Target, Transmembrane protein 254 from Patiria miniata: MAEGSAYASYFTLPSLPWMLNILGWFYFLVGGTAFIPHLIPYEYLGPGGTCMRLINIYFPYFAISVFVPGTFAHFLEAMYSWRLCSTKGIEGSAKVKWFLSTTIFGGASLYELVTFKSHRSAHAD

Starting antibody Fv: VH: QVQLVQSGAEMKKPGASVKVSCKASGYTFTDLAIHWVRQAPGQGLEWMGWINPDIGKTNYAQKFQDWVTMTRDTSINTAYMELRLRSDDTAVYYCARLNVGRGNEKTLDWGQGTLVTVSS VL: DIQMTQSPSFLSASVGDRVTITCRASQGIDDDLAWYQQKPGKAPKLLIYAADRLERGVPSRFGGSGSGTEFTLTISSLQPEDFATYYCQQDYDDSLTFGPGTKVEIK

Predicted complex (target, then binder):
């Protein structure tokens, strides 16, 4: 009997708007402010950038107190994605892709995996 | 642009085997299953089985269990279907990739087909 | 295995007619049904996926409906180029099953 499913290689990234928002807001702005604020061009980032600069001046640990727990949450979601891939019959390199994508994009990536329908052929008469 | 290019037509005798190739391009070969479907002259489409090119696993339709072997070579992005032929196995053999999009959209992209003629 | 049936097996109609083809599944398959058009000597061409969604480049005269166990393909105004055989196909599980086909001839 063959093991696995026809969908074992299924993988998709989050929507482009979600990816851009997570990369821009969480990693670039919050992460950048947490570790390299001197290199962030806040004046070119609109009101969100100005707000983040002011927050960093008056509450200097705010960015790191968001970024570190947020990154930890992404890893927890990635660990759940690993289990969910096993449940849905996704294996091999696709399972690693889901883990990495969910580590980076968190719930946006996990949403695509949760909503994926996976049925395997039953042993039929 | 996705393309599945199959090997050329074959003429065989009963008892021989045929190995039909299906070369994939325009996408990452290991990402999607390859299905094999045949069509006897004047008849409908008959699913034969699938292969997952990433892990090499197969699932054959019960009718073809013991008669078909599906393999792949990931270095040249090619899937193979080998069938031990009987006199009633004259058909066009298609490969198709199963695409799964967001929202569980499932579609098949087909190869051009390979005619296998079995004659004594 | 999921069994698929189609009716009618054969259909003769005039240009401009409204044509309806029915497909039934032996168990519920949600909306995981596709419709394919096949002309002689050609590979099947996808028309409808997810029971009611039109594939890119397919004329709007084609439409699909249904869910669960009963599905329909409708051609609202039959054209000469619609002479073909039409197949439904389930993609609910990973052992794809096709209907026996409906041959449409133009009078």
């Amino acid at each position: 009997m063959a093991e696995g499913s026809a969908y074992a290689s299924y993988f998709t990234l989050p929507s482009l708007p979600w990816m851009l928002n997570i990369l821009g807001w969480f990693y670039f702005l919050v992460g950048g402010t947490a570790f390299i604020p001197h290199l962030i061009p806040y004046e070119y980032l609109g009101p969100g950038g100005t707000c983040m600069r002011l927050i960093n001046i008056y509450f200097p640990y705010f960015a790191i107190s968001v970024f570190v727990p947020g990154t930890f949450a992404h890893f927890l979601e990635a660990m759940y994605s690993w289990r969910l891939c096993s449940t849905k019959g996704i294996e091999g390199s696709a399972k690693v892709k889901w883990f990495l994508s969910t580590t980076i994009f968190g719930g946006a990536s996990l949403y695509e995996l949760v909503t994926f329908k996976s049925h395997r052929s039953a042993h039929a008469d | 642009q996705v393309q599945l290019v199959q090997s050329g037509a074959e003429m065989k005798k009963p008892g021989a085997s045929v190995k039909v190739s299906c070369k994939a391009s325009g996408y990452t070969f290991t990402d999607l299953a390859i299905h094999w479907v045949r069509q006897a002259p004047g008849q409908g489409l008959e699913w034969m089985g699938w292969i997952n090119p990433d892990i090499g696993k197969t699932n054959y339709a019960q009718k073809f269990q013991d008669w078909v072997t599906m393999t792949r070579d990931t270095s040249i992005n090619t899937a193979y279907m080998e069938l031990r032929l009987r006199s009633d196995d004259t058909a066009v053999y298609y490969c198709a990739r199963l695409n799964v999009g967001r929202g569980n959209e499932k579609t098949l992209d087909w190869g051009q087909g390979t005619l296998v003629t079995v004659s004594s | 295995d999921i069994q698929m049936t189609q009716s009618p097996s054969f259909l003769s109609a005039s240009v401009g007619d409204r044509v309806t083809i029915t497909c039934r599944a032996s168990q519920g398959i949600d909306d995981d049904l596709a419709w394919y058009q096949q002309k002689p000597g050609k590979a099947p061409k996808l028309l409808i996926y997810a029971a009611d969604r039109l594939e890119r480049g397919v004329p709007s005269r084609f439409g699909g409906s249904g869910s669960g166990t009963e599905f329909t393909l409708t051609i609202s105004s039959l054209q000469p180029e619609d002479f073909a055989t039409y197949y439904c196909q389930q993609d609910y599980d990973d052992s794809l099953t096709f209907g026996p086909g409906t041959k449409v001839e133009i009078k």

The site is mostly loop, comprising the target's N-terminal stretch from Glu3 to Ser15, a patch around Glu91 and Ser93, and a segment running from helical Glu112 out to Ser121. Antibody residues carry H: or L: for the heavy or light chain and are numbered sequentially along each; target residues have no prefix. All structures and outcomes here are computed, with binding predicted from a model's scoring of the interface and never measured.

Step 1 makes H:D54S and H:V100A. H:Asp54 only grazes Ser9 and Ser93, while H:Val100 in CDR-H3 packs against Tyr7, Tyr10 and Phe116. Predicted binding is reduced, and the model cannot place the antibody with confidence. Alanine may be too small for that aromatic cluster, though the two edits are not separated.

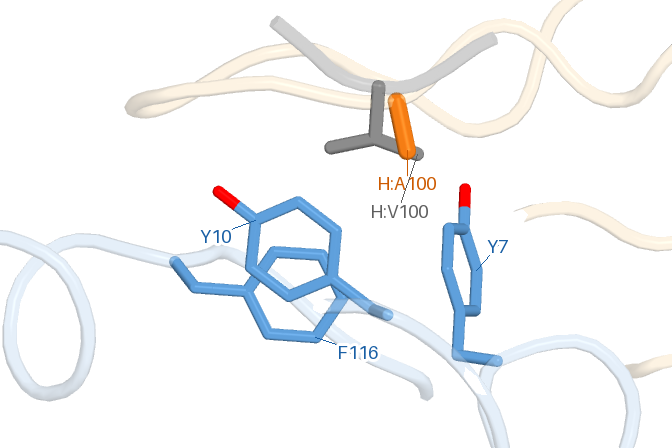
H:V100A beside Tyr7, Tyr10 and Phe116, with the old side chain gray, the new one orange and target residues blue. Here and below, any dashes link polar atoms that lie close in one sampled model; some don't hold up in repeat predictions, and the text doesn't count them.

Step 2 pairs H:G101F with L:D93G. H:Gly101 brushes Tyr10, and L:Asp93 in CDR-L3 rests on His119 and Ser121. The variant is inferior by the score, with no reliable pose. A bulky ring could crowd CDR-H3, or the new glycine could loosen CDR-L3.

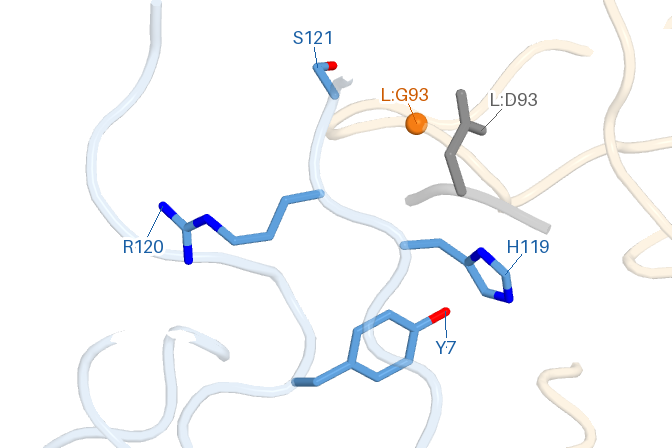
L:D93G with Tyr7, His119, Arg120 and Ser121.

Step 3 combines H:D54E, H:I55S, H:L98E and L:D93T. The two CDR-H2 residues lie at the fringe, H:Asp54 near Ser9 and Ser93 and H:Ile55 near Ala8 and Glu91. H:Leu98 packs against Tyr7, and L:Asp93 against His119 and Ser121. The modelled interface deteriorates and its geometry becomes uncertain. One plausible cost is putting a carboxylate where leucine covered an aromatic ring.

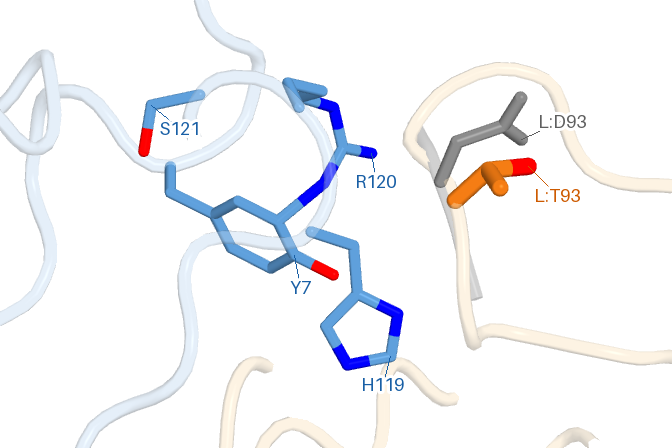
L:D93T near Tyr7, His119, Arg120 and Ser121.

Step 4 tries H:G101I and L:D31Y, replacing the glycine beside Tyr10 and a CDR-L1 aspartate that forms a salt bridge with Lys117. This pair comes out behind in the prediction, again without a dependable pose. Tyrosine cannot supply the charge that pairs with lysine, and added bulk at H:101 is a suspect once more.

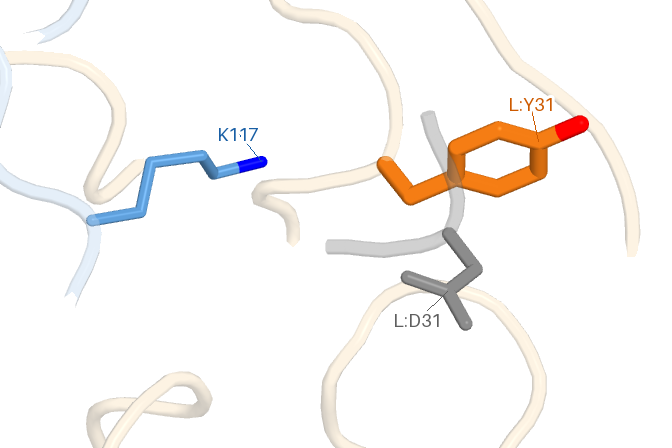
L:D31Y next to Lys117.

Step 5 introduces H:L32N and L:D93T. H:Leu32 in CDR-H1 has no persistent target contact; L:Asp93 lies against His119 and Ser121. Predicted binding is improved, and this becomes the parent sequence. L:Thr93 packs against Arg120 and L:Ser95 now meets Ser121, while H:Asn32 stays off the target. A small neutral side chain may seat CDR-L3 better, although an indirect contribution from H:Asn32 is possible.

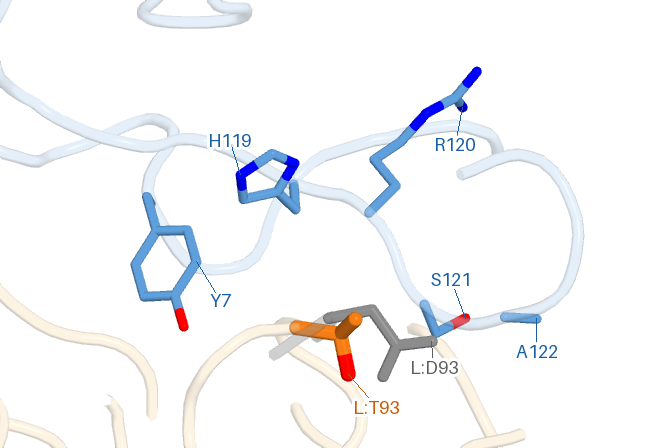
L:D93T among Tyr7, His119, Arg120, Ser121 and Ala122.

Step 6 makes H:R102N and L:D94L. H:Arg102 forms a salt bridge with Glu112, hydrogen-bonds to the Leu13 backbone and touches Ser15. L:Asp94 hydrogen-bonds to the backbones of Ala6 and Ser121 and packs against Ala6 and Tyr7. The modelled interaction gets much weaker, and no trustworthy pose emerges. Both residues probably tie separate target segments together: asparagine lacks arginine's reach and charge, and a leucine side chain cannot hydrogen-bond.

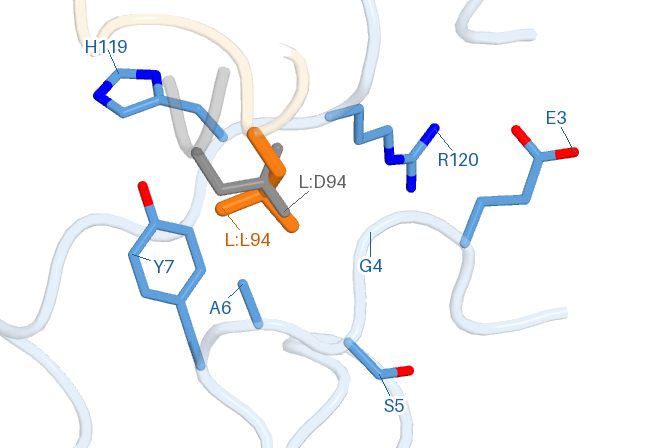
L:D94L with Glu3 through Tyr7, His119 and Arg120.

Step 7 brings together H:D54E, H:N59Q, H:L98Y and L:S95V. H:Asp54 skims Ser9, Gly92 and Ser93, H:Asn59 skims Ser121, H:Leu98 contacts Tyr7, and L:Ser95 hydrogen-bonds to Ser121. The result is superior by the score, so all four edits enter the parent sequence. H:Glu54 hydrogen-bonds to Ser9 and to both the side chain and backbone of Ser93, presumably because its extra methylene brings the carboxylate within reach. H:Tyr98 packs against Ala6, H:Gln59 hydrogen-bonds to His123, and L:Val95 rests on Ser121. H:Lys106 also moves from Tyr7 to Phe116.

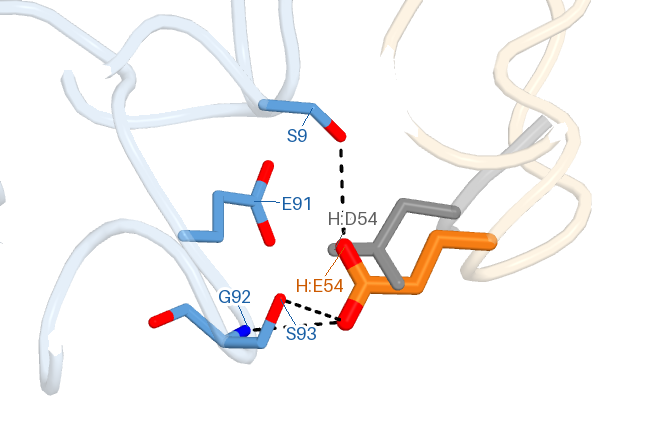
H:D54E with Ser9, Glu91, Gly92 and Ser93.

Step 8 tests the reversion H:Y98L along with L:E55K. H:Tyr98 sits on Ala6, and L:Glu55 in CDR-L2 makes no steady contact. Against the parent sequence, predicted binding is reduced. H:Leu98 returns to Tyr7, as does H:Lys106, which leaves Phe116. L:Thr93 loses Arg120, though H:Arg102 gains a hydrogen bond to the Pro14 backbone. Tyrosine seems to organize the neighboring packing better, but the charge reversal could also matter, even with L:Lys55 clear of the target.

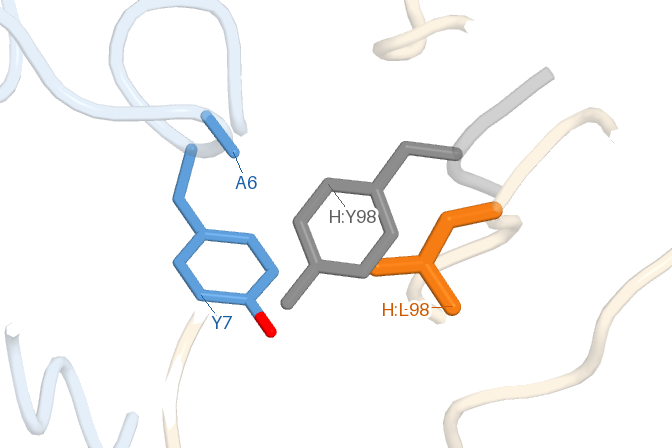
H:Y98L beside Ala6 and Tyr7.

Step 9 applies H:Y98F, H:G101S, L:Y92P and L:T93I. Beforehand, H:Tyr98 contacts Ala6, H:Gly101 grazes Tyr10, L:Tyr92 packs against and hydrogen-bonds to His119, and L:Thr93 touches His119 and Arg120. The modelled interface deteriorates sharply. H:Phe98 touches Ala6 and Tyr7, H:Ser101 still only grazes Tyr10, and L:Ile93 adds Tyr7, Ser118 and a backbone hydrogen bond with Ala6. However, L:Pro92 lets go of His119, and packing is lost between H:Val100 and Tyr7, H:Lys106 and Phe116, and L:Asp94 and Ala6. Proline may reshape CDR-L3 at a cost the new contacts cannot repay.

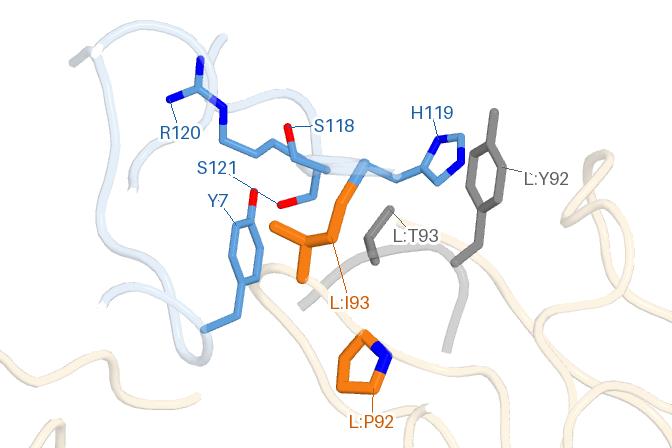
L:T93I and L:Y92P with Tyr7 and Ser118 through Ser121.

Step 10 makes H:I55S and H:E105R. H:Ile55 now packs against Glu91, while H:Glu105 has no lasting target contact. The modelled interaction gets stronger, and both edits are carried forward. H:Ser55 scarcely reaches Glu91 and H:Arg105 makes no steady contact, so direct contacts do not explain the gain. Serine may be a more comfortable neighbor for a carboxylate, or the charge reversal may act at a distance.

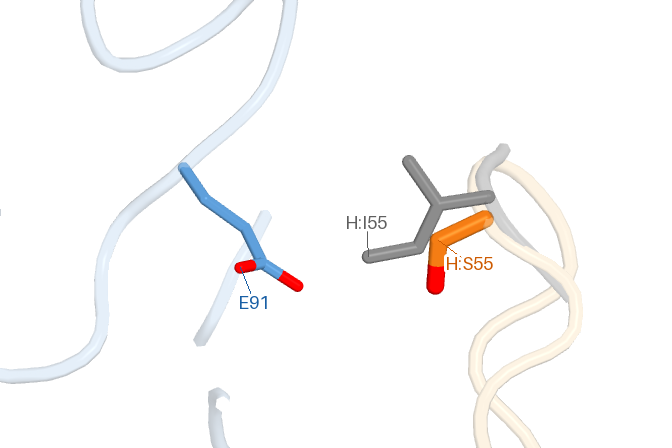
H:I55S next to Glu91.

Step 11 reverts two positions with H:Q59N and L:V95S. In the current parent sequence, H:Gln59 just brushes Ser121 and L:Val95 packs against it. Predicted binding is essentially unchanged, and the parent sequence stays. H:Asn59 hydrogen-bonds to Ser121, while L:Ser95 hardly touches it. Either these positions are tolerant or the effects cancel, which suggests that step 7 owed more to H:54 and H:98.

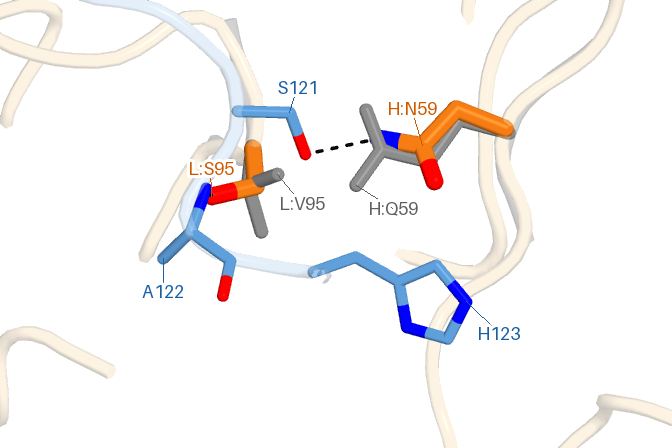
H:Q59N and L:V95S with Ser121, Ala122 and His123.

Step 12 combines H:A33L, H:V100N, H:R102K and L:D30Y. H:Ala33 contacts Ala6, and H:Val100 sits among Tyr7, Tyr10 and Phe116. H:Arg102 hydrogen-bonds to Thr12 and the Leu13 backbone and pairs with Glu112, while L:Asp30 pairs with Lys117. This variant comes out far behind in the prediction, with no settled pose. Any edit could contribute: leucine may crowd Ala6, asparagine is polar for an aromatic cluster, lysine lacks arginine's spread of donors, and tyrosine removes a charge.

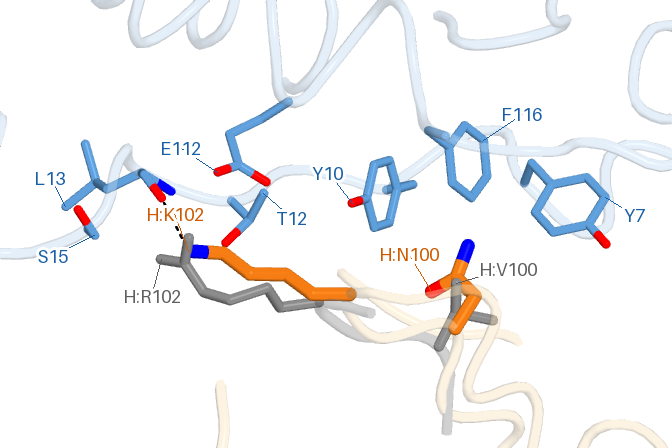
H:R102K and H:V100N with Tyr7, Tyr10, Thr12, Leu13, Ser15, Glu112 and Phe116.

Step 13 makes H:W50V and H:N104R. H:Trp50 covers Ser5 and Ala6; H:Asn104 hydrogen-bonds to the Thr115 and Lys117 backbones and packs against Phe116 and Lys117. The design is markedly inferior by the score. The pose shifts, with H:Val50 off the target and H:Arg104 only skimming Thr115. H:Tyr98 finds His119, but the H:Glu54 bond to Ser9, the H:Val100 contact with Tyr7 and the H:Arg102 salt bridge all disappear. The broad indole and compact amide probably help hold the antibody in register.

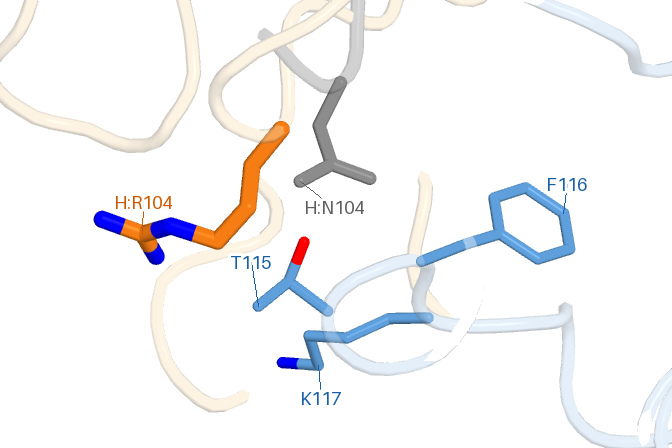
H:N104R with Thr115, Phe116 and Lys117.

Step 14 tests H:E54D and H:Y98L, replacing the glutamate bonded to Ser9 and Ser93 and the tyrosine on Ala6. Predicted binding is greatly reduced. H:Asp54 merely grazes Ser9, Gly92 and Ser93, and H:Leu98 moves to Tyr7. L:Asp91 gains a backbone hydrogen bond to Tyr7, but H:Lys106 leaves Phe116, and H:Arg102 trades its salt bridge for packing on Thr12 and Glu112. Since step 8 also restored leucine and lost less, glutamate's reach likely matters, although the backgrounds differ.

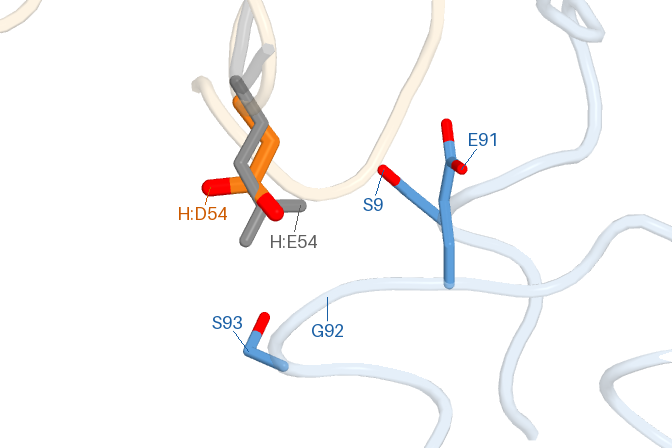
H:E54D with Ser9, Glu91, Gly92 and Ser93.

The best design is the one from step 10, carrying H:L32N, H:D54E, H:I55S, H:N59Q, H:L98Y, H:E105R, L:D93T and L:S95V. It is far superior to the start by the score, and its interface is predicted with confidence.

Its sequence: VH: QVQLVQSGAEMKKPGASVKVSCKASGYTFTDNAIHWVRQAPGQGLEWMGWINPESGKTQYAQKFQDWVTMTRDTSINTAYMELRLRSDDTAVYYCARYNVGRGNRKTLDWGQGTLVTVSS VL: DIQMTQSPSFLSASVGDRVTITCRASQGIDDDLAWYQQKPGKAPKLLIYAADRLERGVPSRFGGSGSGTEFTLTISSLQPEDFATYYCQQDYTDVLTFGPGTKVEIK

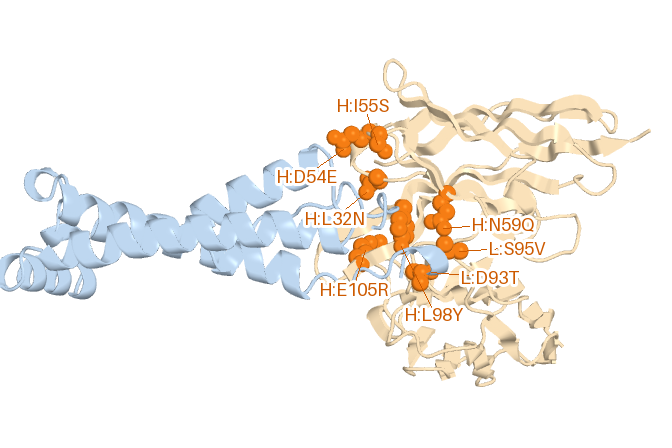
The whole final complex, with the target pale blue, the antibody pale orange and side chains that differ from the start as orange spheres.

No edit was tested alone, so the preferences are inferred. At the target's N-terminal loop, the predictions favor small H:Ala33 and aromatic H:Trp50 and H:Tyr98 around Ala6, L:Asp94 bonding to its backbone, and hydrophobic H:Val100 among Tyr7, Tyr10 and Phe116. They favor long polar side chains that span segments: H:Glu54 between Ser9 and Ser93, and H:Arg102 between Thr12, Leu13 and Glu112. Charges are matched, with H:Lys57 at Glu91 and L:Asp30, L:Asp31 and L:Asp32 around Lys117. H:Asn104 holds the backbone near Phe116, H:Lys106 packs against that ring, and L:Tyr92 and L:Thr93 meet His119, while H:59 and L:95 appear more forgiving.

The predictions argue against shortening H:Glu54 or H:Arg102, shrinking H:Trp50, enlarging H:Gly101 or H:Asn104, making H:100 smaller or polar, and placing an acid at H:98 or proline at L:92. They also disfavor giving up the aspartates that face Lys117 and Ala6.